# Mutating a helical minibinder against the toxin RelE

The starting design is a 67-residue minibinder that lays two helices against a helix and neighboring loop of its target, the addiction module toxin RelE from the Patescibacteria group. All structures and outcomes here are computed, and none comes from an experiment.

Target: MYKVSFYTFSGNVSPIEEYLNSIEESVRAKILTKIHYIKVFGLARDVPDLKKITNTPLWEVRILGKDNIRIFCISLPYKEVKVLHIFAKKKQKTPIKEIKLALSRYQEILARST

Starting design: MSEGESALERFLRRLKIFLEMARDMYRDFVRYMRRRARRGKSTPESRREKIRNFLRALREMFREMLA

Modelled complex:
Amino acid sequence: MYKVSFYTFSGNVSPIEEYLNSIEESVRAKILTKIHYIKVFGLARDVPDLKKITNTPLWEVRILGKDNIRIFCISLPYKEVKVLHIFAKKKQKTPIKEIKLALSRYQEILARST
Amino acid sequence: MSEGESALERFLRRLKIFLEMARDMYRDFVRYMRRRARRGKSTPESRREKIRNFLRALREMFREMLA
Repeated sequence: MYKVSFYTFSGNVSPIEEYLNSIEESVRAKILTKIHYIKVFGLARDVPDLKKITNTPLWEVRILGKDNIRIFCISLPYKEVKVLHIFAKKKQKTPIKEIKLALSRYQEILARST
Repeated sequence: MSEGESALERFLRRLKIFLEMARDMYRDFVRYMRRRARRGKSTPESRREKIRNFLRALREMFREMLA
């Protein structure tokens, strides 16, 4: 099975955990469902509602419907998936600002690795 | 904020949420298995392993939601 971890700021505070604690229990449940699914199956093209973002290392997990949640995550060595950003998509356009945020968090993680 | 909720009422509310999550996971699992079969990736051994892993995920989710 895969290990799923959340992005943390340099002080070990996770904006992912803060977001999850701030939302409705029913919405949090849908997100946690997808996380448990990723623990079992990882990031692969056969996984439903999962898309690789073109020209980036990011994977997007989609929770469609009225909540319209997106989860940006990456694959790391040793069967690890790291969640970088979770947000509610409110527009039909590509969420460029959210992608840039997730990519900057990815670069931050790379800079910490030695 | 929900006040006056008994321990039993809280458990039943969380159980309902868990059952909805399990239904959604089952739907996604069926879709995943169908995609694998269509791509010729399904063998009896791989199918049993994926079922086992799916059941493990449900058990872990039950513990997290209702512990």

The binder's first helix runs from the target's Glu25 past Thr33, Tyr37 and Phe41 to an acidic loop bearing Asp46 and Asp49. Its second helix meets the target's Met1, His36, Lys39 and Val40. Every mutation is in the binder, and each variant is built from, and compared with, the best design so far.

## Isoleucine in place of Glu64

Glu64 hydrogen-bonds to the target's His36 and forms a salt bridge with its Lys39. How does a nonpolar side chain fare here?

The mutation is predicted to be deleterious, and the binder's placement becomes uncertain. Isoleucine can make neither polar interaction, which probably explains the loss.

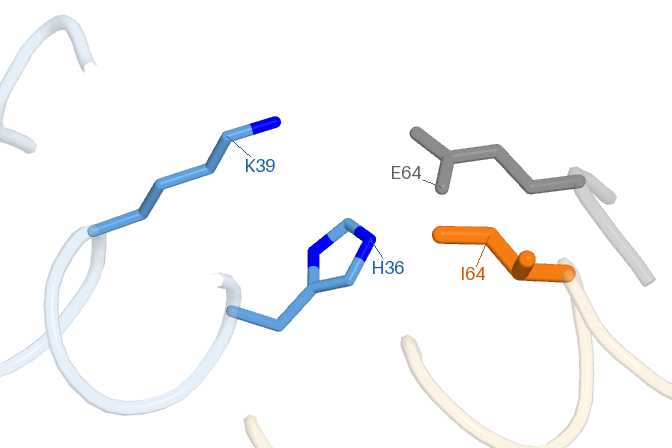
Isoleucine (orange) in place of Glu64 (gray), with the target's His36 and Lys39 (blue). Throughout, dashed lines are the polar contacts of just the one model drawn; the text counts only contacts that most of the models share.

## Tryptophan in place of Arg14

Arg14 only grazes the target's Glu25. What does a large aromatic ring do here?

The change is predicted to be neutral and is not kept. Trp14 finds no lasting partner on the target, suggesting that one peripheral side chain has simply replaced another.

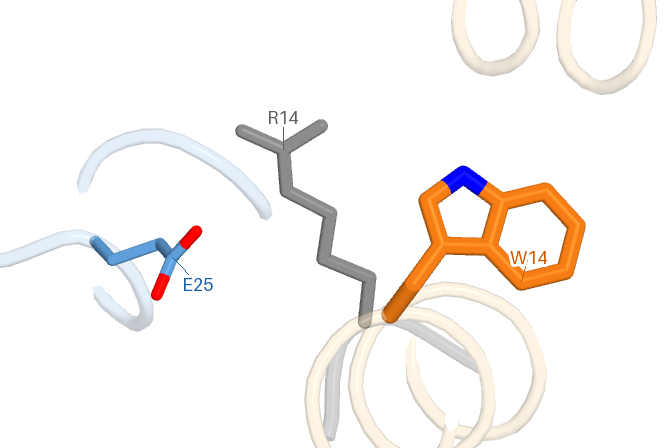
Tryptophan in place of Arg14, with the target's Glu25.

## Phenylalanine in place of Arg31, proline of Arg36, glycine of Lys50 and tryptophan of Glu64

On the target, Arg31 meets Pro48 and Asp49, Arg36 meets Asp46, Lys50 rests on Phe41, and Glu64 engages His36 and Lys39. What follows when all four become uncharged?

The variant underperforms in silico and has no reliable docked structure. Lost salt bridges could contribute, as could the tendency of proline and glycine to weaken helices, but no single mutation can be blamed.

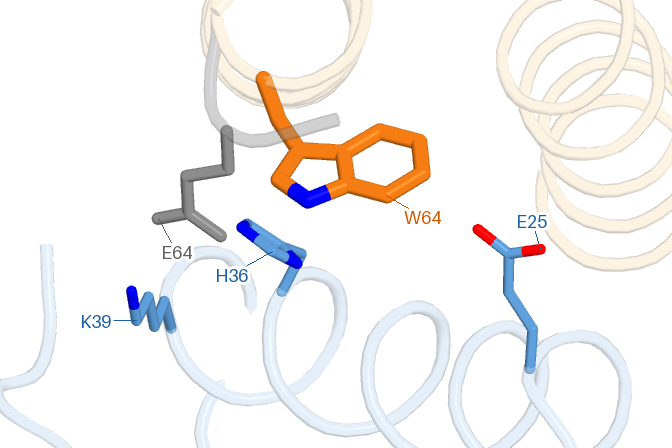
Tryptophan in place of Glu64, overlaid on the earlier pose, with the target's Glu25, His36 and Lys39.

## Aspartate in place of Phe29

Phe29 lies against the target's Phe41. What is the effect of a small acid here?

By the model, this variant is far less likely to bind, and its position on the target is unresolved. The likely cost is trading aromatic packing for a charge that prefers water to a hydrophobic surface.

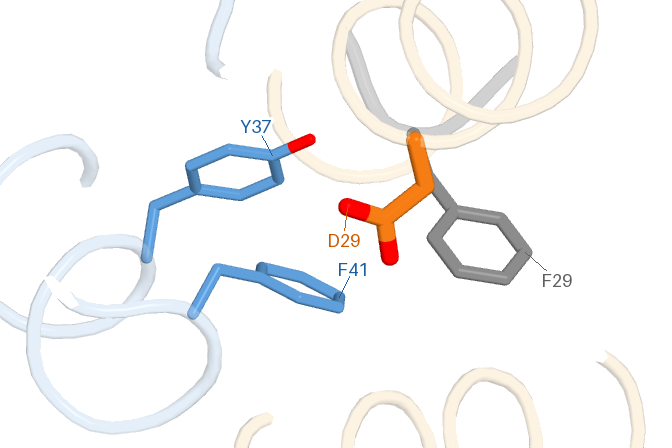
Aspartate in place of Phe29, overlaid on the earlier pose, with the target's Tyr37 and Phe41.

## Glutamine in place of Arg36 and threonine of Lys50

Arg36 leans on the target's Asp46, and Lys50 on its Phe41. How do shorter, uncharged side chains compare?

The pair outperforms the starting design in silico and is carried forward. Thr50 still meets the target's Phe41, while Gln36 only brushes its Asp46. The binder's Met25 gains contact with the target's Tyr37, and Glu64 loses its salt bridge. Threonine may suit an aromatic neighbor better than lysine does, though either mutation could be responsible.

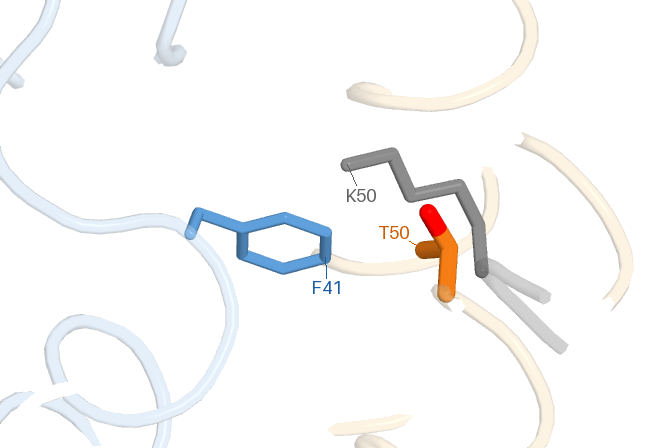
Threonine in place of Lys50, with the target's Phe41.

## Histidine in place of Met61 and lysine of Glu64

Both original residues engage the target's His36, Met61 by packing and Glu64 by a hydrogen bond. What happens when they change together?

The mutations are predicted to destabilize the complex greatly, leaving no dependable arrangement. Plausibly, histidine is a poor substitute for flexible, nonpolar methionine, or lysine is repelled by the target's Lys39.

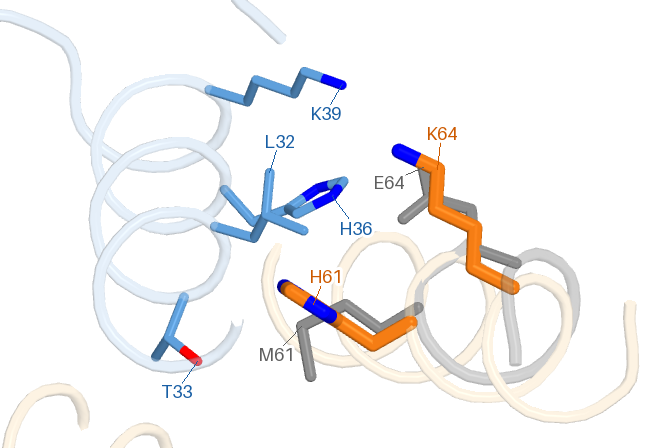
Histidine in place of Met61 and lysine of Glu64, with the target's Leu32, Thr33, His36 and Lys39.

## Isoleucine in place of Arg31 and tryptophan of Ala57

Arg31 contacts the target's Pro48 and Asp49, while Ala57 lightly touches its Met1, His36 and Val40. How are two hydrophobic replacements received?

The variant underperforms badly in silico, and the model cannot place it with confidence. Tryptophan may be too bulky for alanine's space, although the loss of Arg31's salt bridge comes with it.

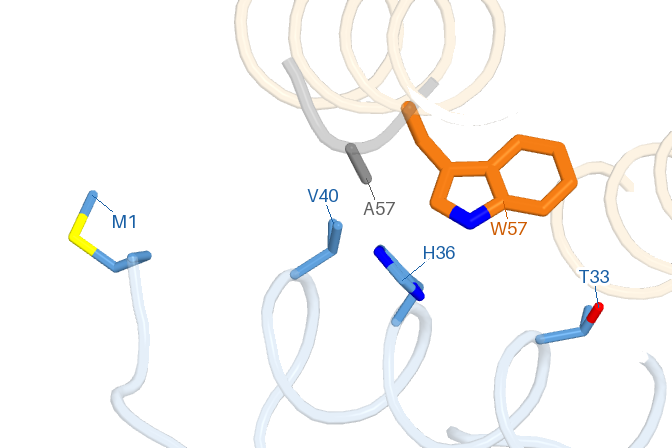
Tryptophan in place of Ala57, with the target's Met1, Thr33, His36 and Val40.

## Valine in place of Arg31

Arg31 rests on the target's Pro48 and pairs with its Asp49, but also lies near its positive Lys34. What does changing this residue alone do?

The predicted effect is neutral, so arginine stays. Val31 keeps the contact with the target's Pro48, which the binder's Asp28 now shares. Position 31 loses its salt bridge, as does the binder's Lys41 with the target's Asp46. Added packing and relief from charge repulsion may offset those losses.

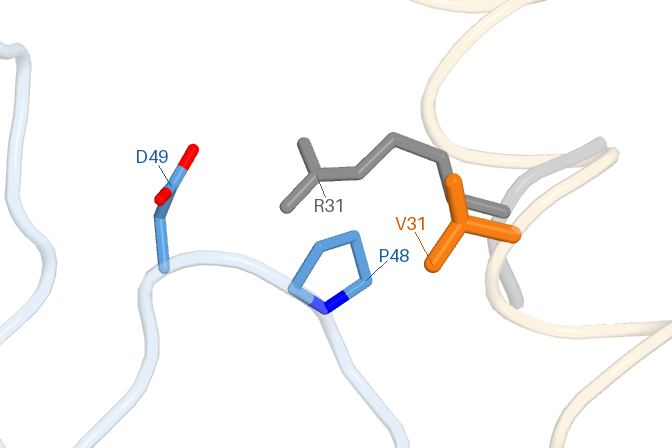
Valine in place of Arg31, with the target's Pro48 and Asp49.

## Tyrosine in place of Met21

Met21 sits against the target's Ala29 and Leu32. How does an aromatic side chain compare?

Binding becomes much less likely, by the model, and no clear binding mode emerges. A rigid ring probably fits poorly where methionine can bend to follow the target's helix.

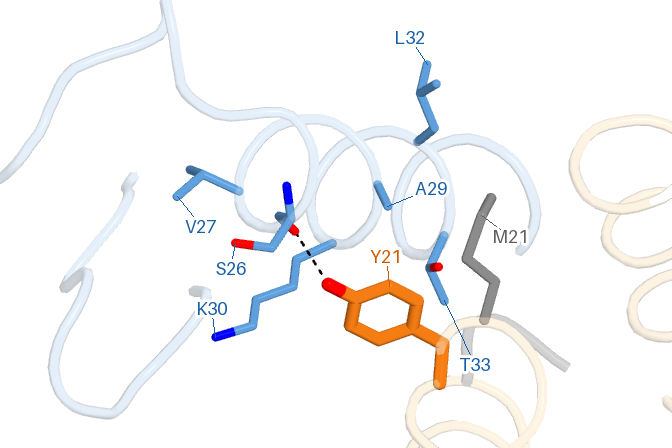
Tyrosine in place of Met21, with target residues including Ala29, Leu32 and Thr33.

## Phenylalanine in place of Met25

One helical turn along, Met25 touches the target's Thr33, His36, Tyr37 and Val40. What does a ring do at this position?

It is predicted to stabilize the complex and joins the best design so far. Phe25 contacts the target's Thr33, His36 and Tyr37, but no longer Val40. With no new partners, the gain may reflect a better fit beside the target's aromatic rings.

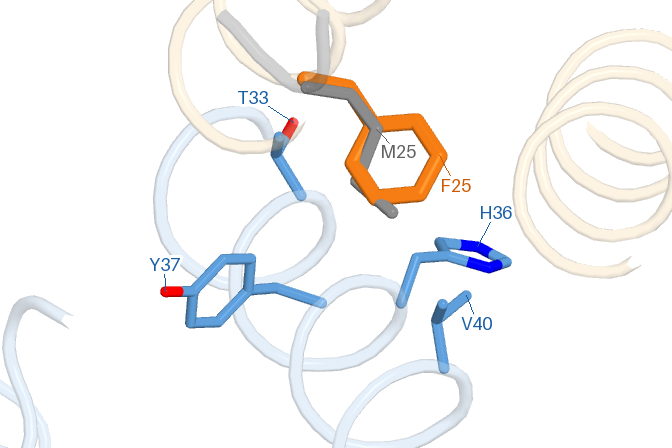
Phenylalanine in place of Met25, with the target's Thr33, His36, Tyr37 and Val40.

## Asparagine in place of Asp24, tyrosine of Phe25, glutamate of Arg56 and isoleucine of Ala57

Asp24 has no regular partner. On the target, Phe25 meets Thr33, His36 and Tyr37, Arg56 meets Met1, and Ala57 skims Met1, His36 and Val40. How does the combination fare?

It is predicted to be strongly deleterious, with no trustworthy structure to inspect. A buried hydroxyl at position 25 or crowding at 57 could be responsible, but neither is tested alone.

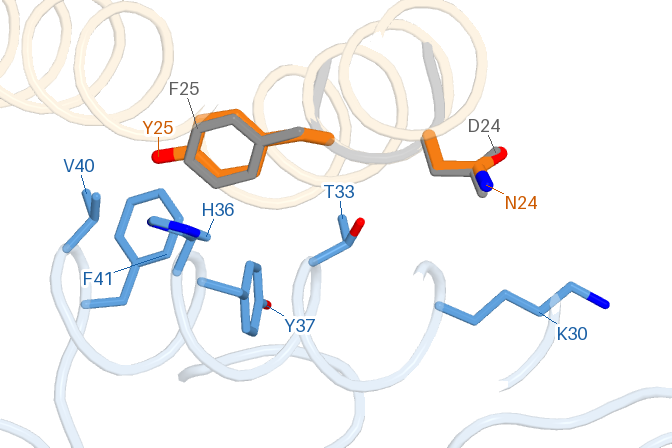
Tyrosine in place of Phe25 and asparagine of Asp24, overlaid on the earlier pose, with target residues including Thr33, His36 and Tyr37.

## Isoleucine in place of Met21 and asparagine of Asp28

Met21 now touches the target's Ala29 and Thr33. Asp28 forms a salt bridge with the target's Lys34, rests on its Tyr37 and lies near its Asp49. What do two conservative mutations do?

They are predicted to destabilize the complex severely. Ile21 adds the target's Lys30, and Asn28 reaches its Pro48 and hydrogen-bonds to its Asp49. However, binder positions 28 and 31 lose their salt bridges, and Phe25 leaves the target's His36. Such losses seem to outweigh the new contacts.

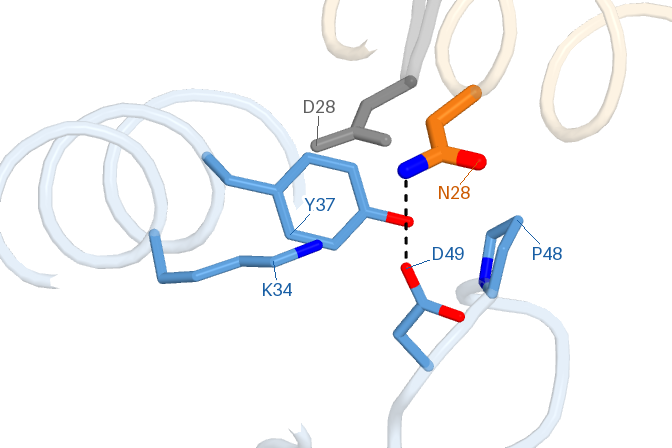
Asparagine in place of Asp28, with the target's Lys34, Tyr37, Pro48 and Asp49.

## Tyrosine in place of Phe29 and glutamate of Arg56

Phe29 contacts the target's Phe41, and Arg56 its Met1. What comes of adding a hydroxyl and reversing a charge?

The variant is more likely to bind, by the model, and both mutations are kept. Tyr29 only grazes the target's Phe41, and Glu56 stays against its Met1. These contacts do not explain the gain.

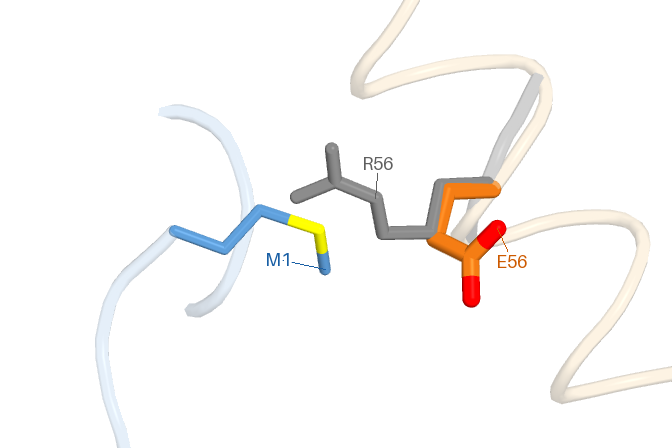
Glutamate in place of Arg56, with the target's Met1.

## Phenylalanine in place of Gln36 and aspartate of Glu64

Gln36 now hydrogen-bonds to the target's Asp46, and Glu64 to its His36. How do a ring and a shorter acid compare?

The pair underperforms by a wide margin in silico. Phe36 has no stable target contact, and Asp64 scarcely reaches the target's His36. Losing hydrogen bonds on both helices is the likely cause.

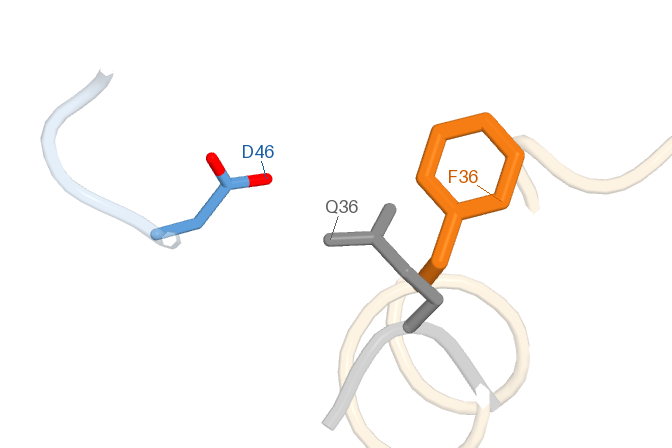
Phenylalanine in place of Gln36, with the target's Asp46.

## Glutamate in place of Tyr29 and glutamine of Glu56

Tyr29 brushes the target's Phe41, and Glu56 rests on its Met1. What if the negative charge moves to position 29?

The change is predicted to be highly deleterious. Gln56 keeps its contact, while Glu29 meets the target's Phe41 and forms a salt bridge with its Arg45. However, the binder's Tyr32 and Arg31 lose the target's Phe41 and Asp49, respectively. The new charge pair may come at the expense of more useful interactions.

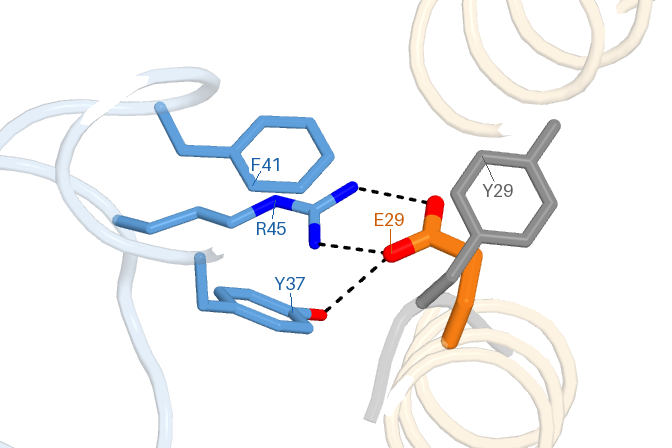
Glutamate in place of Tyr29, with the target's Tyr37, Phe41 and Arg45.

## Glycine in place of Glu20

Glu20 makes no consistent contact with the target. Does removing its side chain matter?

In silico, the variant performs about the same and is not adopted. Gly20 also lacks a partner, and the helix apparently tolerates its flexibility.

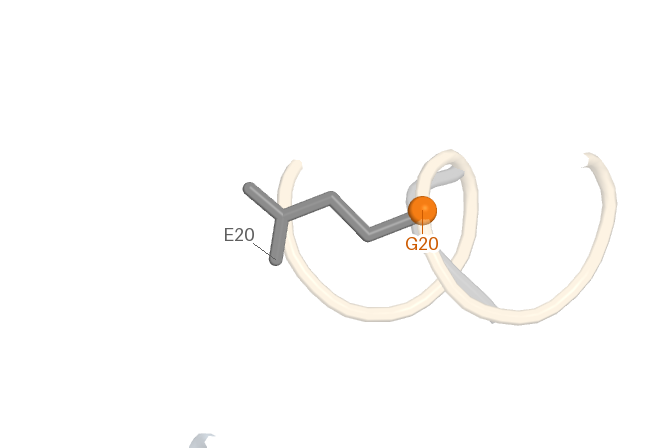
Glycine in place of Glu20, with no target residue near enough to draw.

## Glutamine in place of Arg14, tyrosine of Phe18, leucine of Arg39 and glutamine of Met65

Of these four, only Arg39 has a steady partner, the target's Asp46. What do changes around the rim do?

Together they are predicted to be beneficial and are carried forward. Gln14 hydrogen-bonds to the target's Glu25, Leu39 and Gln65 skim its Asp46 and Leu32, and Tyr18 remains unengaged. The binder's Arg31 and Ala57 settle against the target's Pro48 and His36, while Met21 leaves its Leu32. The new hydrogen bond or the adjusted packing may help, but the credit cannot be divided.

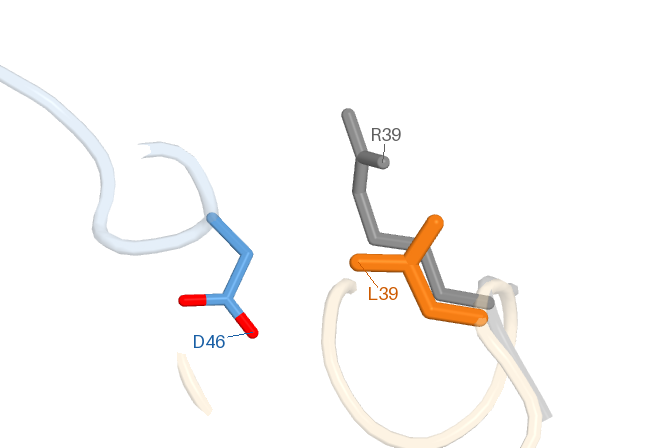
Leucine in place of Arg39, with the target's Asp46.

## Proline in place of Arg13, glutamate of Asp24, histidine of Arg31 and phenylalanine of Tyr32

On the target, Arg13 pairs with Glu25, Asp24 grazes Thr33, Arg31 meets Pro48 and Asp49, and Tyr32 covers Phe41, Val47 and Pro48. How does the first helix take these changes?

By the model, the variant is much less likely to bind. Pro13 and His31 disengage, Glu24 remains marginal, and Phe32 keeps only the target's Phe41. The binder's Arg35, Gln36 and Lys41 also lose contacts with the target's loop, suggesting a broad loosening there.

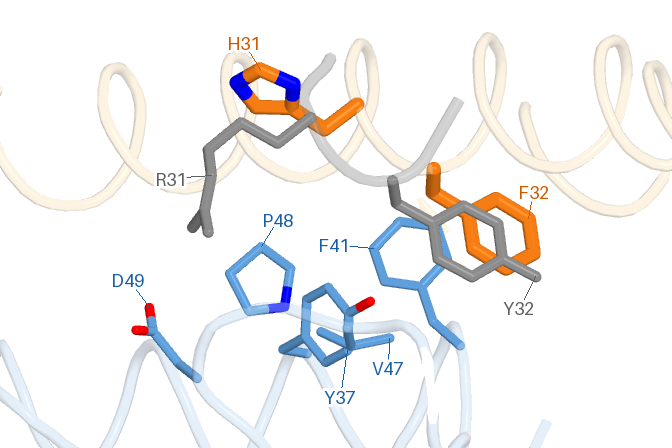
Phenylalanine in place of Tyr32 and histidine of Arg31, with the target's Tyr37, Phe41, Val47, Pro48 and Asp49.

## The resulting design and what the target favors

The best design overall carries Gln14, Tyr18, Phe25, Tyr29, Gln36, Leu39, Thr50, Glu56 and Gln65. It far outperforms the start in silico, with a confidently predicted interface.

Final design: MSEGESALERFLRQLKIYLEMARDFYRDYVRYMRRQARLGKSTPESRRETIRNFLEALREMFREQLA

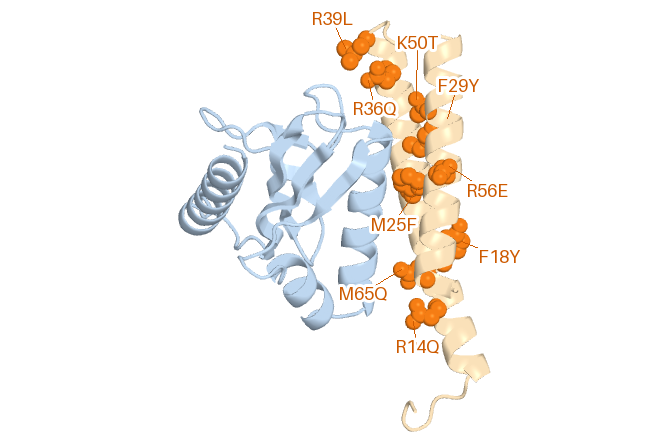
The final complex, with the target pale blue, the binder pale orange and mutated side chains as orange spheres.

The predictions favor an aromatic center: phenylalanine at binder position 25 against the target's Thr33, His36 and Tyr37, and rings at 29 and 32 against its Phe41. Only Phe25 shows a benefit in isolation. Around that center, they favor flexible methionine at 21 and glutamate at 64, reaching the target's His36.

With less certainty, since the evidence comes from combined mutations, they favor the binder's small Ala57 and nonpolar Met61, Asp28 paired with the target's Lys34, and uncharged Gln36 and Thr50 beside its Asp46 and Phe41. Binder positions 14, 20 and 31 tolerate some change.

The predictions argue against an acid at 29, tyrosine at 21, a nonpolar residue at 64, and probably bulk at 57 or proline within the first helix. They also favor preserving the hold on the target's acidic loop, as a new salt bridge need not repay the contacts it displaces.